Researcher: The target is a peptidase from Sphingomonas: MAIRISRYVLNGIKSLSADAAPREACGLLFGEGATIADFSVTQNVAANPHRHFEIDPAALFAALRAERRGGPRIQGYWHSHPSGDAQPSITDGAMAAPDGKLWAIVAAGEVLCWRAGGEGLHGRFMPVAFVEADEPSV

The starting nanobody, numbered sequentially like the target, is: EVQLVESGGGLVQAGESLRLSCAASGSISRFLIVGWYRQPPGKQREGVAAITGKGSLIYAESVKGRFAISKANAKNTVYLQMNSLRPEDTAVYYCKVQLNLDLYWGQGTQVTVSS

The predicted pose of the binder on its target:
């Protein structure tokens, strides 16, 4: 089943990725069902943000609290690879929970998506196709 | 805490223009991203336009070429110039900012476009 990602989200995470280069940018993806309609940017708190990302735990906890109170639903995460390789790294695989969340990786002006689970690249990531949308369908 | 107050909404006819303003209680030069969202009647809130902290502009495809987002840091104000308005642009328009970890929303301003 294809994921639908609004062009607003794609353009936003690409712009934030370019702004942060050569550091990795990161943040959250929000939506309903198979649709990604919004994003946030979070501070990358990794010790070496040129090579790695770590979402600020305070931002993640705040987003989880908002979701539990009926706010935006977290569908996944995004981060950038200034190197130009849109595949998840070994470090990404070690950090990712096999929780079914979407991982969008921005590299070289492209976005590729992966679903975190128990198989695939680094034993964690299966590629996921997506389609661009002007607005969330439905 | 940042307070946001939108203004400039109203009732207009299709093809006319409106300019929305969002006044912030704090310095907007420190925001990671500032933008406008809208909620059409009976629909979910959707992103319209945003400015990143480095000044890059982001637009929804449905408003490209008709709407322009800008900001005046000295006035702590974000603007949305809305030209060639259509009945489909009818919605409550919200200003949203991200400052570090926190997201702040305004109360919204109604824009109604009649044919």
């Amino acid at each position: 089943m294809a994921i639908r990602i609004s062009r607003y989200v794609l353009n936003g995470i690409k712009s934030l990725s370019a702004d942060a280069a050569p550091r990795e940018a990161c943040g959250l993806l929000f939506g309903e069902g198979a649709t990604i309609a919004d994003f946030s940017v979070t501070q990358n708190v990794a010790a070496n943000p040129h090579r790695h990302f770590e979402i600020d735990p305070a931002a993640l906890f705040a987003a989880l609290r908002a979701e539990r109170r009926g706010g935006p639903r977290i569908q996944g995460y995004w981060h950038s690879h200034p190197s130009g390789d849109a595949q998840p790294s070994i470090t990404d695989g070690a950090m990712a929970a096999p929780d079914g969340k979407l991982w969008a990786i921005v590299a070289a002006g492209e976005v590729l998506c992966w679903r975190a689970g128990g198989e695939g690249l680094h034993g964690r990531f299966m590629p996921v196709a997506f389609v661009e949308a002007d607005e969330p369908s439905v | 805490e940042v307070q946001l107050v939108e203004s400039g909404g109203g009732l207009v006819q299709a093809g006319e223009s409106l300019r929305l303003s969002c006044a912030a209680s704090g310095s907007i030069s420190r925001f990671l991203i500032v933008g406008w969202y809208r909620q059409p009647p009976g629909k979910q809130r959707e992103g319209v336009a945003a400015i990143t902290g480095k000044g890059s502009l982001i637009y929804a495809e449905s408003v490209k070429g008709r709407f322009a987002i800008s900001k005046a840091n000295a006035k702590n104000t974000v603007y949305l110039q809305m030209n060639s308005l259509r009945p489909e642009d009818t919605a409550v328009y919200y200003c949203k900012v991200q400052l570090n970890l926190d997201l702040y929303w305004g109360q919204g301003t109604q824009v109604t476009v009649s044919s």

Modeller: Every structure and effect described here comes from computer prediction, not measurement.

Researcher: The first step changes the binder's isoleucine 33 to glutamate. Good idea or bad idea for binding?

Modeller: Bad idea; predicted binding drops. Ile33, in CDR1, rests against the target's Phe39, and with glutamate the complex has no reliable placement. A charged group is probably a poor substitute for hydrocarbon beside that aromatic ring. The starting design stays as the template, our best so far.

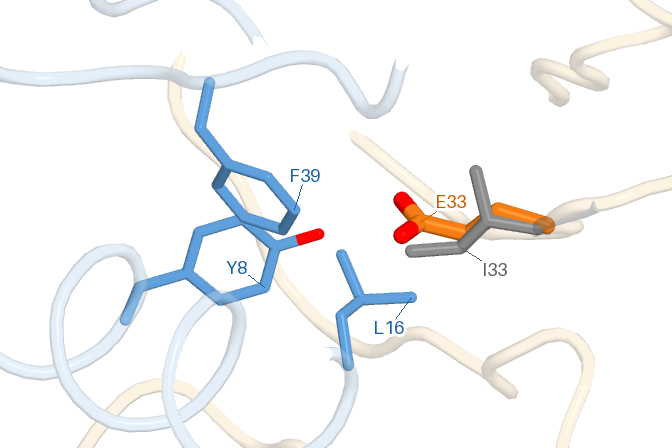
Isoleucine 33 (gray) to glutamate (orange), overlaid on the earlier pose, with the target's Tyr8, Leu16 and Phe39 in blue. Here and below, any dashes link polar atoms that lie close in one sampled model; some don't hold up in repeat predictions, and the text doesn't count them.

Researcher: Does glutamine 98 to isoleucine give the target a stronger partner than the template?

Modeller: No, a weaker one is predicted. Gln98, in CDR3, lies against the target's Val41 and hydrogen bonds to its backbone. The isoleucine variant cannot be placed with confidence. An isoleucine side chain offers no hydrogen bonds, which may matter beside an exposed strand backbone.

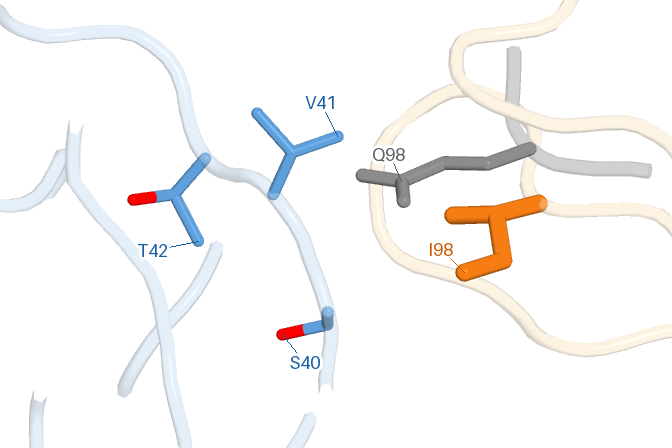
Glutamine 98 to isoleucine, with the target's Ser40, Val41 and Thr42.

Researcher: Is binding lost with leucine 32 to lysine plus lysine 54 to threonine?

Modeller: Yes, modelled binding declines. In the template, CDR1's Leu32 touches the target's Val41, while CDR2's Lys54 leans on the target's Asp19 and hydrogen bonds to its backbone. No dependable pose emerges for the variant. It puts charge beside a nonpolar residue and removes charge beside an acidic one, and either could be responsible.

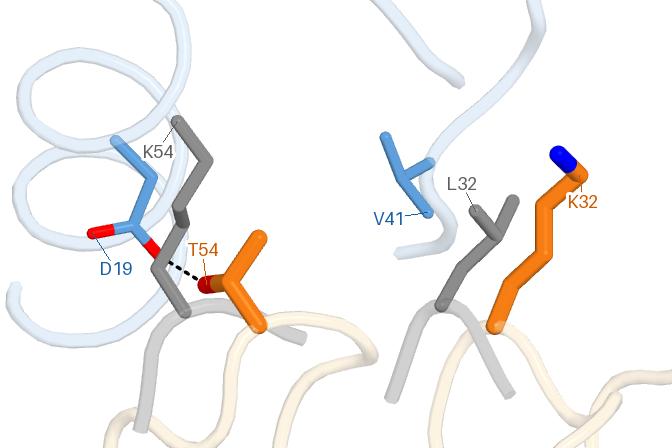
Leucine 32 to lysine and lysine 54 to threonine, with the target's Asp19 and Val41.

Researcher: How is binding affected by glutamine 98 to asparagine together with leucine 103 to isoleucine?

Modeller: Positively, by a large predicted margin. Asn98 keeps both the packing and the backbone hydrogen bond with the target's Val41. Nearby in CDR3, Ile103 grazes the target's Ser40, where leucine had no consistent contact. The binder's Lys96, already salt-bridged to the target's Asp38, gains a hydrogen bond to the Phe39 backbone. The shorter amide may let the loop sit closer to this strand, though this step cannot separate the two replacements. Both enter the template.

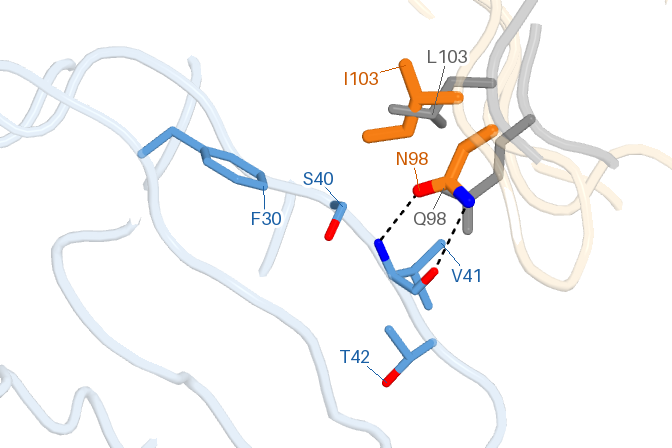
Glutamine 98 to asparagine and leucine 103 to isoleucine, with the target's Phe30, Ser40, Val41 and Thr42.

Researcher: Lysine 54 to arginine: good idea or bad?

Modeller: Bad; predicted affinity falls sharply. Arginine keeps the positive charge and makes the same contacts with the target's Asp19, including the backbone hydrogen bond. The contacts leave this loss unexplained.

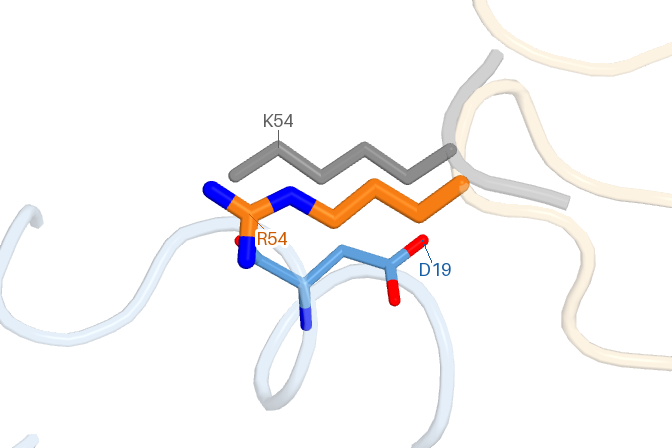
Lysine 54 to arginine, with the target's Asp19.

Researcher: Do tyrosine 59 to phenylalanine and asparagine 98 to glutamine make a stronger partner?

Modeller: No, a weaker one in the prediction. Tyr59, in CDR2, only brushes the target's Tyr8, and phenylalanine brushes Tyr8 and Asn11. Gln98 engages the target's Val41 just as asparagine does. The decline is consistent with a preference for the shorter amide, but the missing tyrosine hydroxyl could also contribute.

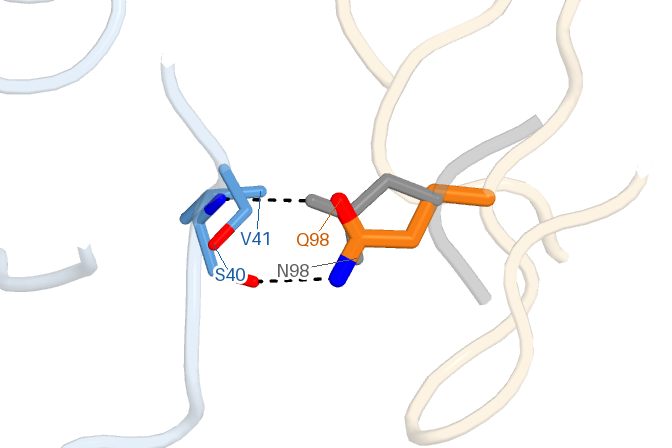
Asparagine 98 to glutamine, with the target's Ser40 and Val41.

Researcher: Is binding lost with tyrosine 59 to aspartate and asparagine 98 to methionine?

Modeller: Yes, expected binding declines steeply, and the binder's position becomes uncertain. Aspartate removes the ring that skims the target's Tyr8, and methionine removes the amide by the Val41 backbone. That echoes isoleucine at 98, although aspartate may share the blame.

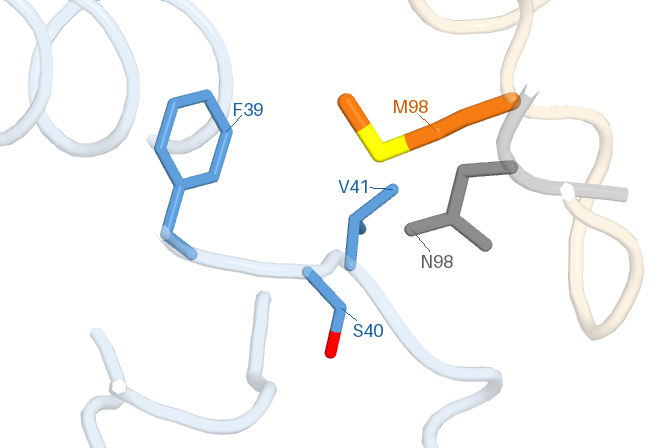
Asparagine 98 to methionine, with the target's Phe39, Ser40 and Val41.

Researcher: How is binding affected by isoleucine 58 to threonine?

Modeller: Very negatively, according to the prediction. Ile58, in CDR2, nestles against a target helix at Tyr8, Asn11, Gly12 and Ser15. With threonine there is no trustworthy pose. Glycine's lack of a side chain leaves room that isoleucine probably fills, and smaller, more polar threonine would cover it less well.

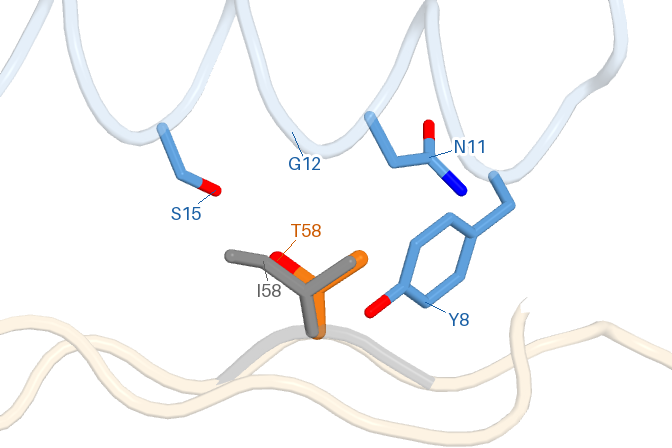
Isoleucine 58 to threonine, overlaid on the earlier pose, with the target's Tyr8, Asn11, Gly12 and Ser15.

Researcher: What about serine 56 to lysine, good idea or bad?

Modeller: Bad, with a large drop in computed binding. Ser56, in CDR2, hydrogen bonds to the target's Asp19. Lysine forms a salt bridge there instead and presses against Ser15 and Asp19, while the binder's Ile58 loses touch with the target's Asn11. The long side chain may disturb the loop's fit by more than the charge pairing repays.

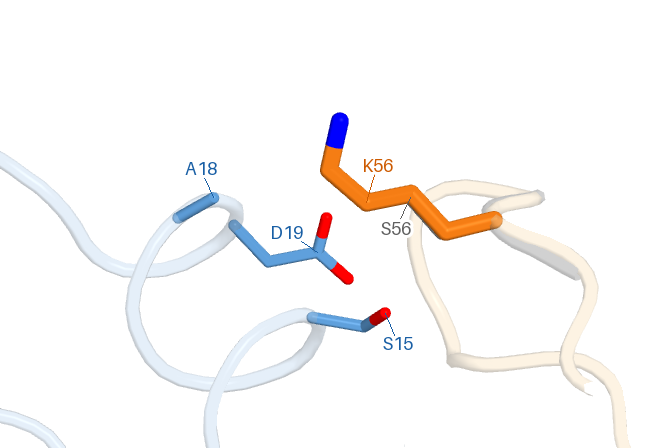
Serine 56 to lysine, with the target's Ser15, Ala18 and Asp19.

Researcher: Does serine 56 to asparagine give the target a stronger partner?

Modeller: No, it is predicted to be weaker. Asparagine retains the hydrogen bond to the target's Asp19, so the contacts show no clear cause. Even modest extra bulk may be unwelcome here.

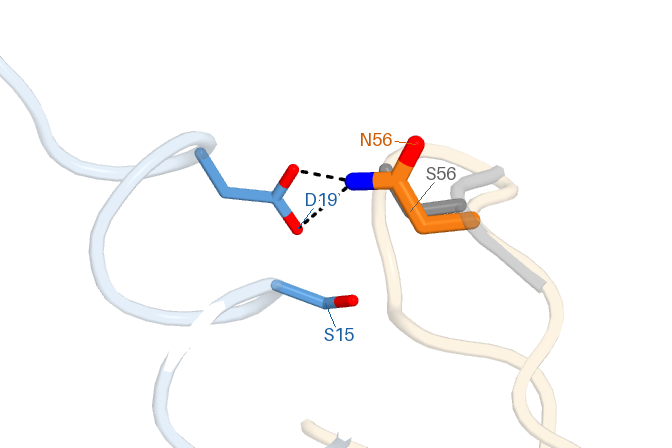
Serine 56 to asparagine, with the target's Ser15 and Asp19.

Researcher: Is binding lost with asparagine 98 to phenylalanine and asparagine 100 to threonine?

Modeller: Yes, predicted binding falls a long way, with no convincing arrangement of the complex. Asn100, in CDR3, only grazes the target's Gln43 in the template, whereas Asn98 bonds to the Val41 backbone. A bulky nonpolar ring at 98 seems the likelier culprit, but neither replacement is tested alone.

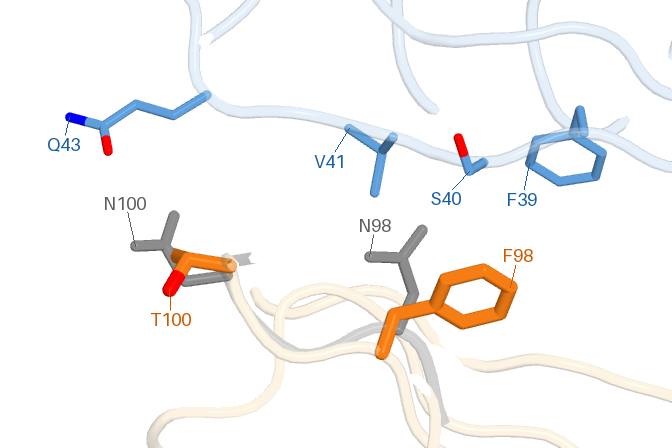
Asparagine 98 to phenylalanine and asparagine 100 to threonine, with the target's Phe39, Ser40, Val41 and Gln43.

Researcher: How is binding affected by arginine 30 to glycine?

Modeller: Positively, in the prediction. Neither residue at this CDR1 position makes lasting contact with the target, so the effect looks indirect. The binder's Ile33 now reaches the target's Val41, while Asn98 stops packing there but keeps its hydrogen bond. Glycine's backbone freedom may let CDR1 settle differently. Gly30 joins the template.

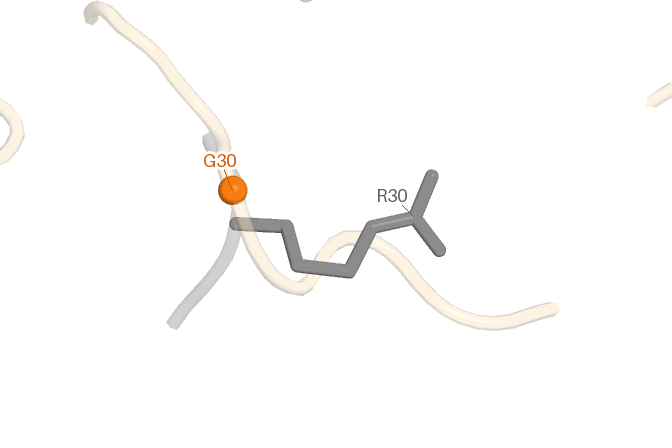
Arginine 30 to glycine, with no target residue near enough to show.

Researcher: Leucine 101 to valine: good idea or bad?

Modeller: Good idea; predicted affinity rises. Both side chains at this CDR3 position sit against the target's helical Ala58 and Ala59, and with valine the binder's Asn100 gains a hydrogen bond to the target's Gln43. The shorter side chain may preserve the nonpolar contact while letting its neighbour approach. Val101 is carried forward.

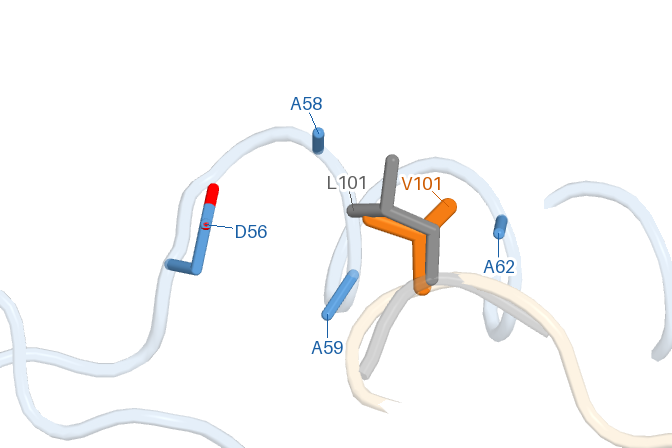
Leucine 101 to valine, with the target's Asp56, Ala58, Ala59 and Ala62.

Researcher: Does leucine 32 to arginine make a stronger partner than this template?

Modeller: No, the modelled partner is weaker. Leu32 covers the target's Val41 and Thr42. Arginine extends to Gln43 too, and the binder's framework Tyr37 picks up the target's Tyr8, but Asn100 loses its hydrogen bond to Gln43. A long, charged side chain may suit this patch poorly and intrude on that bond.

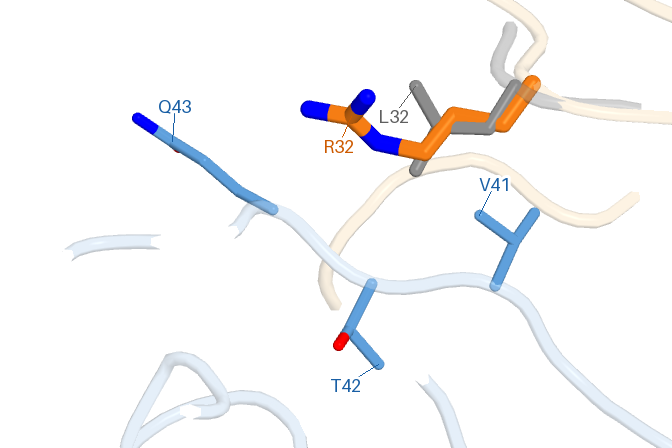
Leucine 32 to arginine, with the target's Val41, Thr42 and Gln43.

Researcher: Is binding lost with serine 56 to glutamine?

Modeller: Yes, computed binding declines. Glutamine keeps the hydrogen bond to the target's Asp19, adds one to the Ser15 backbone and lies against both residues. Meanwhile, the binder's framework Glu88 loses contact with the target's Val138. Lysine, asparagine and glutamine all engage Asp19 yet trail serine, which suggests that small size matters more here than extra contacts.

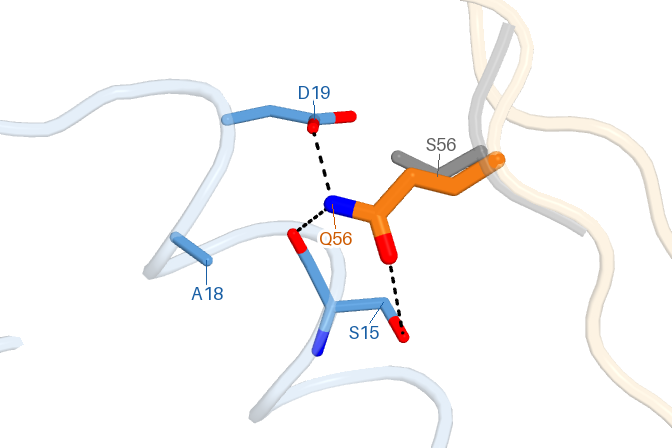
Serine 56 to glutamine, with the target's Ser15, Ala18 and Asp19.

Researcher: Which design is best overall?

Modeller: The template carrying arginine 30 to glycine, glutamine 98 to asparagine, leucine 101 to valine and leucine 103 to isoleucine. Its interface is confidently modelled, and it is predicted to bind far better than the start.

Its sequence is: EVQLVESGGGLVQAGESLRLSCAASGSISGFLIVGWYRQPPGKQREGVAAITGKGSLIYAESVKGRFAISKANAKNTVYLQMNSLRPEDTAVYYCKVNLNVDIYWGQGTQVTVSS

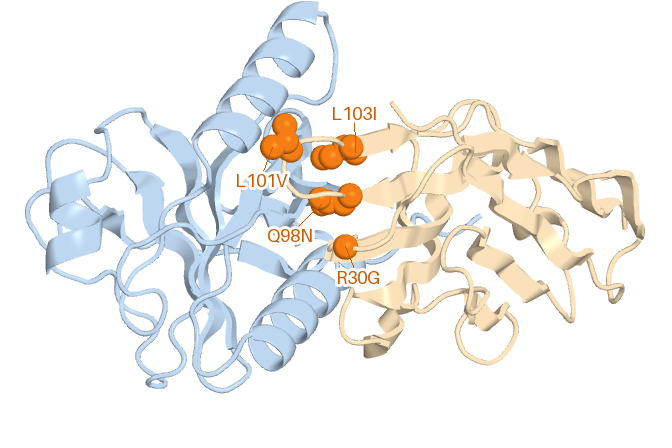
The whole final complex, with the target pale blue, the binder pale orange and the replaced side chains as orange spheres.

Researcher: What does this target want from a binder?

Modeller: Along the target strand from Asp38 to Thr42, the predictions favor nonpolar Leu32 and Ile33, with a short amide at binder position 98 to meet the backbone. The binder's Tyr37 and Lys96 hold the target's Asp38, though neither is varied here.

Against the target's helix from Tyr8 to Asp19, they favor hydrophobic Ile58, with Thr52, Lys54 and small Ser56 gathered around Asp19. In CDR3, compact Val101 suits the target's Ala58 and Ala59, while polar Asn100 bonds to Gln43 and Asp56. Gly30 appears to help indirectly.

They disfavor charge at binder positions 32 and 33, arginine at 54, anything larger than serine at 56, threonine at 58 and nonpolar side chains at 98, although some of that evidence comes from paired replacements.